The target is bacterial ribonuclease H.

Target sequence: MGDVVTVFTDGACSGNPGPGGWGWAVSPDGLPSGAGSEANTTNQRMELAAVLEALRALTPEYSAVHVVSDSTYVVNCFRDGWWKKWKRNGWKNSKREPVANVDLWEPLIELVTTNEISFEWVKGHSGNPMNDFVDELAVAAAQQVE

Starting minibinder sequence: SRVEEVFEELLRLMSVEFEKIRKAFVEEGDDEAELQANFDDLADLAAATVKKLGADLTREERHAIYGRVIDILLAQAPQLVREANQ

Backbone model:
Amino acid sequence: MGDVVTVFTDGACSGNPGPGGWGWAVSPDGLPSGAGSEANTTNQRMELAAVLEALRALTPEYSAVHVVSDSTYVVNCFRDGWWKKWKRNGWKNSKREPVANVDLWEPLIELVTTNEISFEWVKGHSGNPMNDFVDELAVAAAQQVE
Amino acid sequence: SRVEEVFEELLRLMSVEFEKIRKAFVEEGDDEAELQANFDDLADLAAATVKKLGADLTREERHAIYGRVIDILLAQAPQLVREANQ
């Protein structure tokens, strides 16, 4: 793979819902990186925002992006194809209710399906230096809006 | 040992939370996206909890305890999906 970049992403929230932050950083040097925050949000929204903002920053610059995340919610959407079912059924879950976080899922899925994007899951909180680094970015961002 | 005491207490607490997730998925109609969201929340809770329970332990010891608990609980996930699809 020629022009592949690997990015780690993470979200954090001090309440659920509550103040939250997101972070991303390119492996292995941690640069470029990004972070942001939201005063009243959820864990899942911050995980999605981290990936979305990473892809917005990186897809103009790289021909392929490999995303490493500790979120099974994010990773398994693309591994198990939930987004295909949602598009087909009008964004409804198994209870016939609107799927949560469609406002973040739609732009993320557009980037994933129109660019060369791959996903890898890692166990969080296990001493991986890059995962620890993006966790710290997300936590620091969340603290700014407490 | 102190490490085993913290491990056993973390596993006990997270198993209570895991049972709520199992019931929501298997018995109450949560789909896979909701299951995975709840697992992510459980993992965050476990990480915060081990910092409190194991404040006297090293970071490496806490990571190992966390990892053991998460491995035990996530090993059950494929069986939950199969059970719910029957």

All structures and binding outcomes here are a model's predictions, and none has been measured.

The first mutation, A33S, is predicted to be neutral, and the starting design stays. On the binder's second helix, serine rests against the target's Trp82 and Trp86 just as alanine does, suggesting that a small side chain fits here even with a hydroxyl.

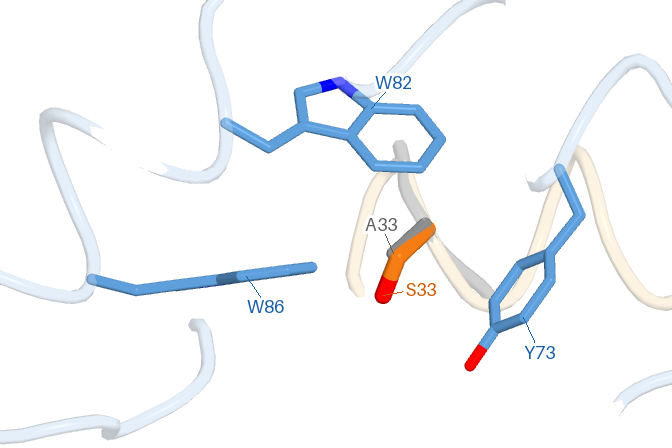
A33S beside the target's Tyr73, Trp82 and Trp86, with the old side chain gray, the new one orange and target residues blue. Each close-up shows one of several predicted models, with close polar atoms joined by dashes; the description keeps to bonds found in a majority of the models.

A33I ranks lower than the starting design. Isoleucine keeps both tryptophans and also reaches the target's Tyr73 and Cys77, but the binder's Glu32 loses its hold on Trp82. The branched side chain probably takes more room than this site offers.

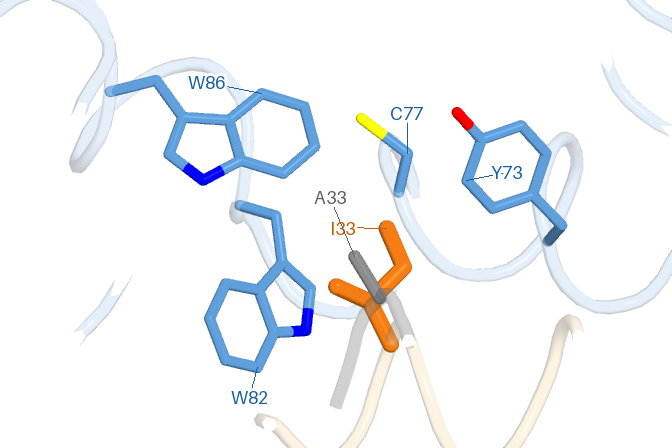
A33I with the target's Tyr73, Cys77, Trp82 and Trp86.

The calculation disfavors D41Y, also on the second helix. The binder's Asp41 hydrogen-bonds to the target's Asn16, Asn43 and Gln44, whereas tyrosine only leans on Asn16. The binder's Leu74 also leaves the target's Trp121. A large ring seems a poor match for this patch of amides.

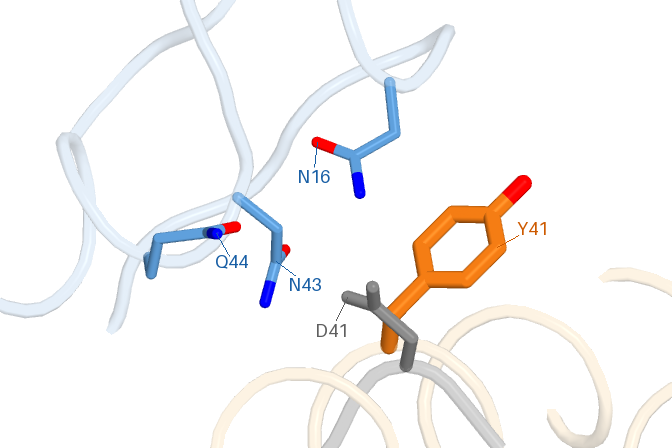
D41Y with the target's Asn16, Asn43 and Gln44.

Next door, D40N is expected to be a much weaker binder, and the model finds no reliable placement for it. The binder's Asp40 hydrogen-bonds to the target's Ser71 and Thr72 and to the backbone of Thr72 and Tyr73. Asparagine is similar in shape but neutral, with a donor in place of one acceptor oxygen, so the site likely depends on the carboxylate.

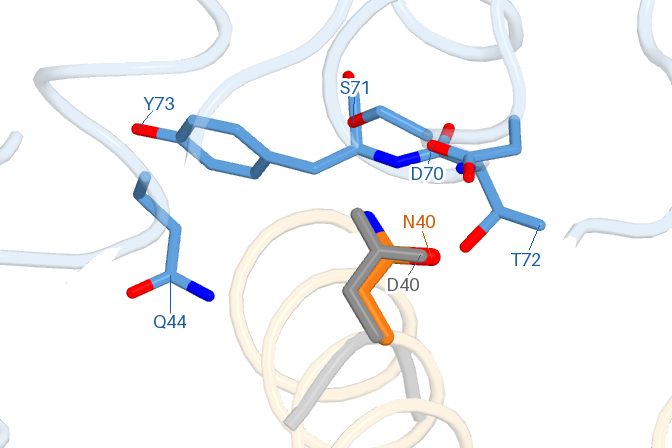
D40N laid onto the earlier design's pose, with the target's Gln44, Asp70, Ser71, Thr72 and Tyr73.

D41N ranks higher and becomes the best design so far. Asparagine keeps the hydrogen bond to the target's Gln44 and gives up those to Asn16 and Asn43, so the contacts alone do not explain the gain. A neutral amide may be cheaper to bury than a carboxylate while staying compact and polar, unlike tyrosine. Later designs carry Asn41.

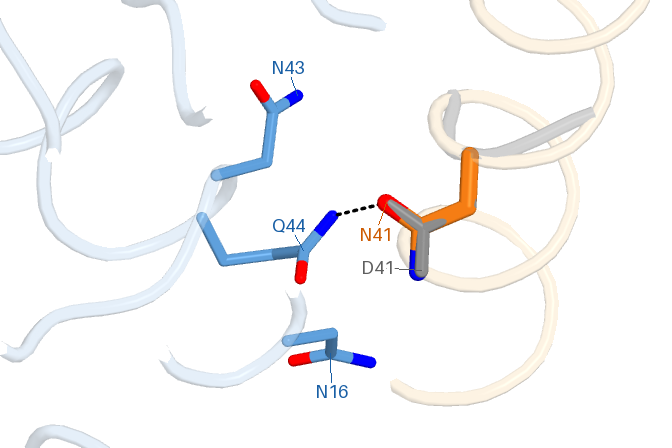
D41N with the target's Asn16, Asn43 and Gln44.

On the third helix, I70F is predicted to be strongly deleterious. Isoleucine only grazes the target's Lys123, and phenylalanine finds no lasting partner. The binder's Gln36 loses its hydrogen bond to the target's Asn76, while binder residues Phe39 and Leu74 come off target residues Thr72 and Trp121. The ring may disturb how the helices sit together.

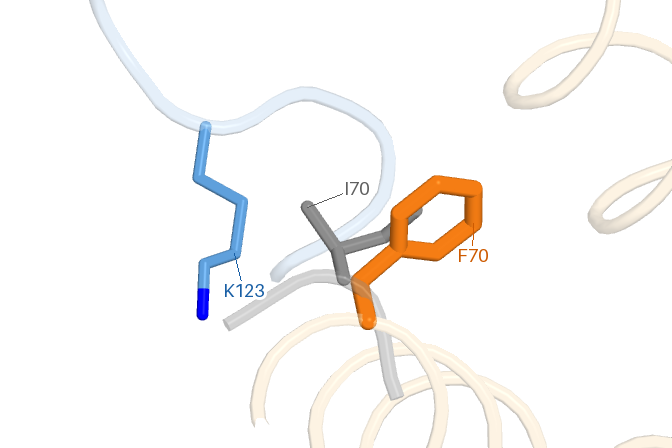
I70F with the target's Lys123.

A24R ranks about level with the best design so far and is not kept. Neither alanine nor arginine engages the target consistently from this spot on the first helix, which fits the lack of effect.

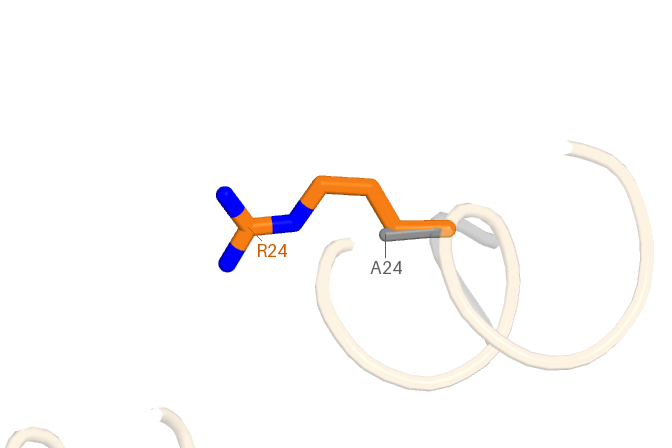
A24R, with no target residue near enough to be drawn.

G67E is heavily disfavored by the calculation. Glycine on the third helix sits just within reach of the target's Lys123, and glutamate forms a salt bridge with it. However, the binder's Phe39, His63 and Leu74 lose their packing on the target's Thr72, His125 and Trp121, respectively. Making room for a side chain here may cost more than the ion pair returns.

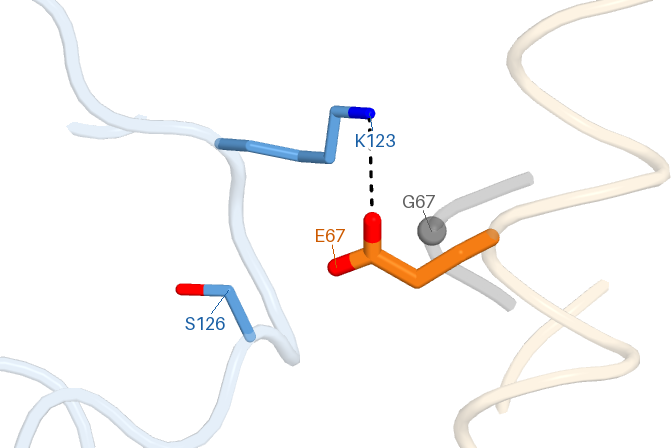
G67E with the target's Lys123 and Ser126.

D31K ranks far lower, and its position on the target becomes uncertain. Asp31, in the loop before the binder's second helix, only brushes the target's Asn93 and Ser94. With the target's Lys85 and Lys95 in the neighborhood, charge repulsion is a plausible cause.

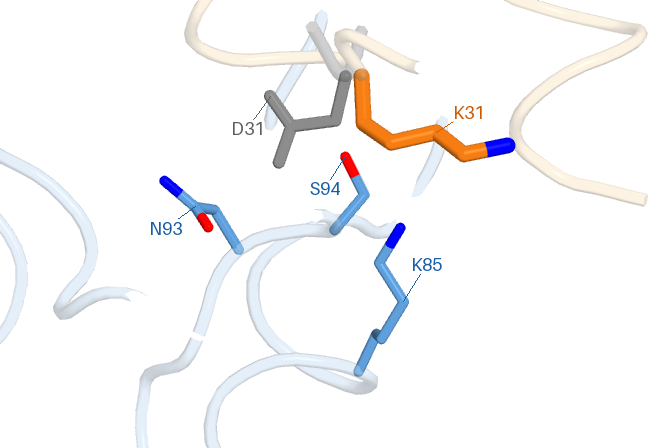
D31K laid onto the earlier design's pose, with the target's Lys85, Asn93 and Ser94.

The calculation is indifferent to E34D, which is left behind. Glutamate on the second helix hydrogen-bonds to the target's Asn93, while the shorter aspartate makes no persistent contact. That bond appears dispensable.

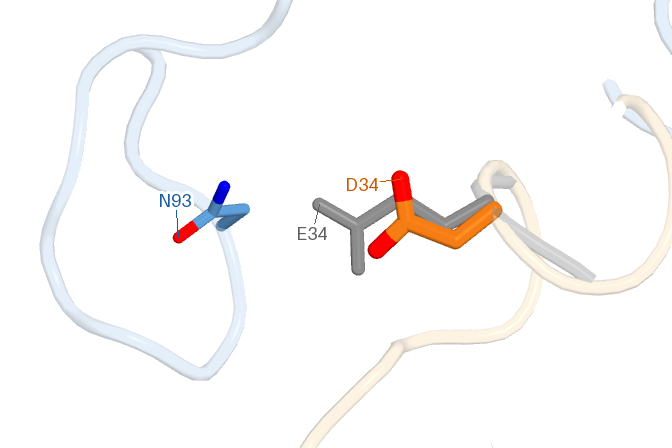
E34D with the target's Asn93.

D31H is expected to be a far weaker binder than the best design so far. Histidine lies against the target's Trp86 and Asn93, a closer engagement than aspartate's, but the binder's Glu34 and Phe39 lose their contacts with the target's Asn93 and Thr72. Like lysine, it removes a negative charge that may suit this lysine-bearing region.

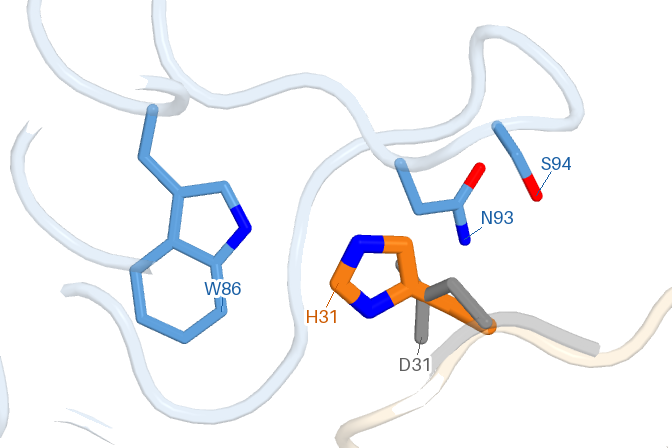
D31H with the target's Trp86, Asn93 and Ser94.

D40F is predicted to be highly deleterious, and no dependable complex emerges. Phenylalanine's bulky, nonpolar ring cannot reproduce aspartate's hydrogen bonds to the target's Ser71, Thr72 and Tyr73, and would probably leave their polar groups unpaired.

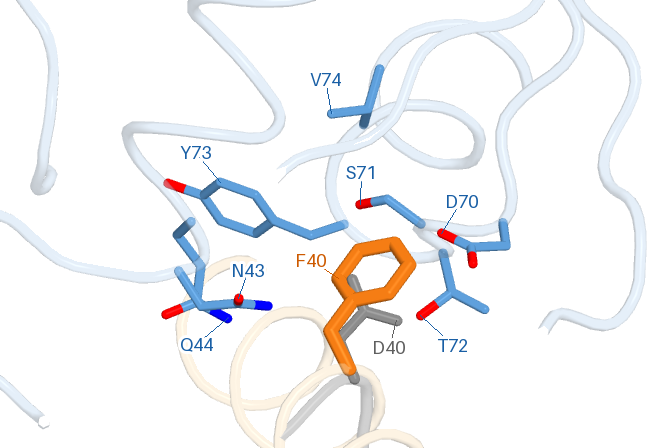
D40F laid onto the earlier design's pose, with the target's Asn43, Gln44 and Asp70 through Val74.

A33I, now made alongside Asn41, ranks far lower than the best design so far. Isoleucine again adds the target's Tyr73 to alanine's contacts with Trp82 and Trp86, and this time the binder's Phe39 separates from the target's Thr72. Both backgrounds suggest that extra bulk here unsettles the second helix.

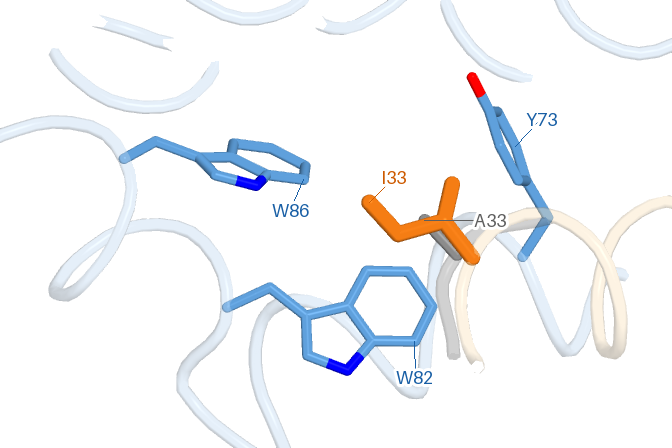
A33I in the Asn41 design, with the target's Tyr73, Trp82 and Trp86.

The calculation strongly disfavors R59Y. Arginine on the third helix has no regular target partner, and tyrosine merely skims the target's Ser126 and Gly127. The binder's Phe39, His63 and Leu74 lose their packing on the target's Thr72, His125 and Trp121. The effect looks indirect, and the local contacts do not reveal its cause.

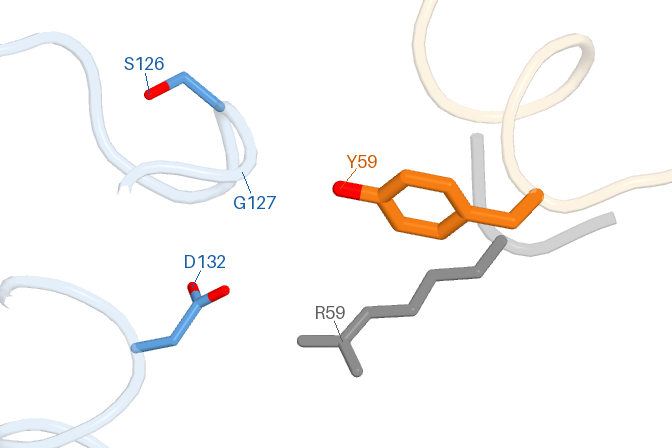
R59Y with the target's Ser126, Gly127 and Asp132.

With D40E, the design is expected to be a much weaker binder. Glutamate still hydrogen-bonds to the target's Ser71 and the backbone of Thr72 and Tyr73, but trades the Thr72 side chain for Gln44. The binder's Gln36 loses its hydrogen bonds to the target's Asn76 and, through the backbone, Thr72, and the binder's Phe39 lifts off too. The charge is unchanged, so the extra methylene probably pushes the helix out of place.

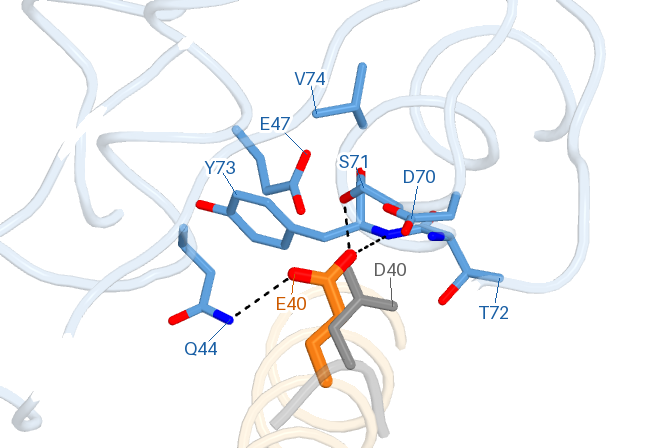
D40E with the target's Gln44, Glu47 and Asp70 through Val74.

D40H ranks far lower, with no trustworthy binding arrangement. Histidine is larger than aspartate and lacks its negative charge, so it presumably cannot take over the bonds to the target's Ser71, Thr72 and Tyr73. This site seems to need both aspartate's charge and its short reach.

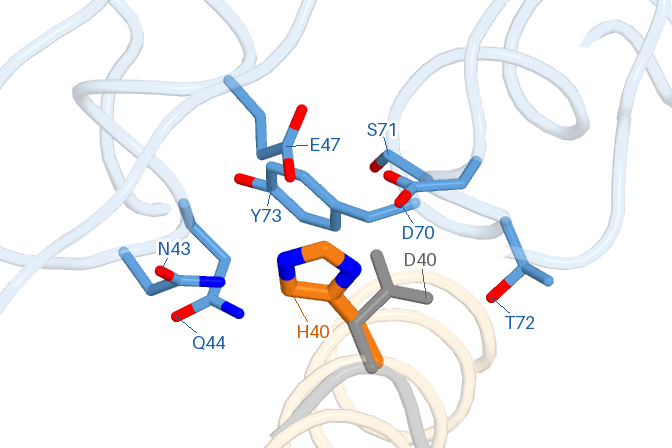
D40H laid onto the earlier design's pose, with the target's Asn43, Gln44, Glu47 and Asp70 through Tyr73.

E32G is predicted to be deleterious. The binder's Glu32 hydrogen-bonds to and packs against the target's Trp82, though it lies near the like-charged Asp80. Glycine removes that repulsion but hardly reaches Trp82. The lost contact, perhaps together with glycine's tendency to loosen helices, appears to outweigh the relief.

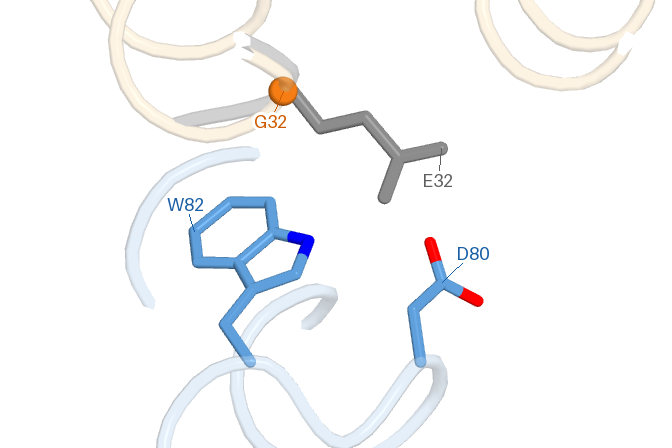
E32G with the target's Asp80 and Trp82.

P78E is favored by the calculation and joins Asn41 in the best design so far. Neither residue makes sustained contact with the target, and the binder's Gln36 even loses its hydrogen bond to the target's Asn76, so the contacts do not account for the gain. Proline lacks the backbone NH used in helical hydrogen bonding, and replacing it may steady the third helix.

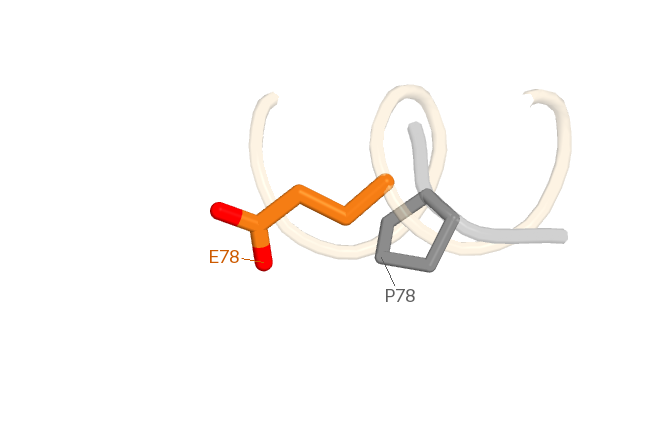
P78E, with no target residue near enough to be drawn.

D31E is predicted to be neutral and is not carried forward. In the best design so far, the binder's Asp31 hydrogen-bonds to the backbone of the target's Ser94. Glutamate keeps this bond, packs against Asn93 and Ser94 and forms a salt bridge with the target's Lys85, while the binder's Glu34 lets go of Asn93. Set beside lysine and histidine, this suggests that negative charge matters more here than exact length.

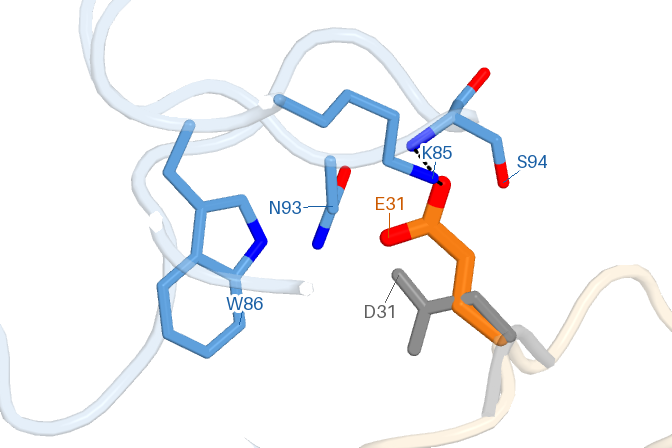
D31E with the target's Lys85, Trp86, Asn93 and Ser94.

The best design overall carries D41N and P78E. It ranks far higher than the starting design, and the model is confident of its interface.

Final sequence: SRVEEVFEELLRLMSVEFEKIRKAFVEEGDDEAELQANFDNLADLAAATVKKLGADLTREERHAIYGRVIDILLAQAEQLVREANQ

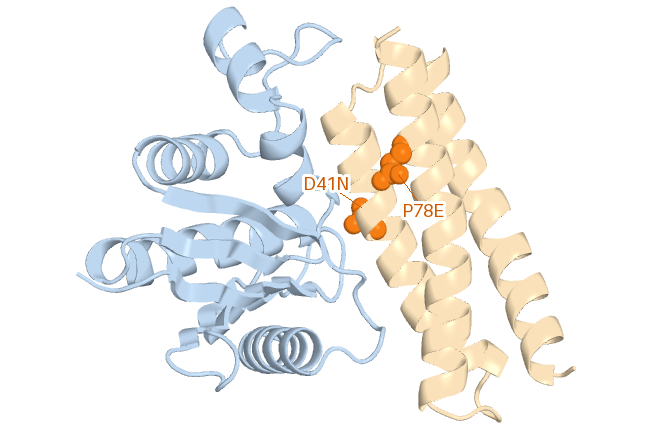
The whole final complex, with the target pale blue, the binder pale orange and the side chains that differ from the start as orange spheres.

The predictions favor a binder whose second helix is anchored by Asp40 at the target's Ser71, Thr72 and Tyr73, where even asparagine and glutamate fare badly. Beside it, position 41 does best with a compact, neutral amide facing the target's Gln44. Position 33 needs a small residue, alanine or serine, against the target's Trp82 and Trp86, and Glu32 is preferred to glycine for its hold on Trp82. The binder's Gln36, Ala37 and Phe39 fill out this face, although they were not varied. In the preceding loop, position 31 favors either acidic residue, and Asp30 pairs with the target's Lys95.

On the binder's third helix, His63 and Tyr66 meet the target's His125, Asp71 pairs with Lys123 and Leu74 rests on Trp121. The calculation prefers keeping Arg59, Gly67 and Ile70 on this helix, and having glutamate instead of proline at 78, while positions 24 and 34 tolerate the changes tried. It argues against replacing Asp40, adding bulk at 33, 67 or 70, placing tyrosine at 41 or 59, or removing the negative charge at 31. A new contact is not predicted to help when it comes at the expense of the surrounding fit.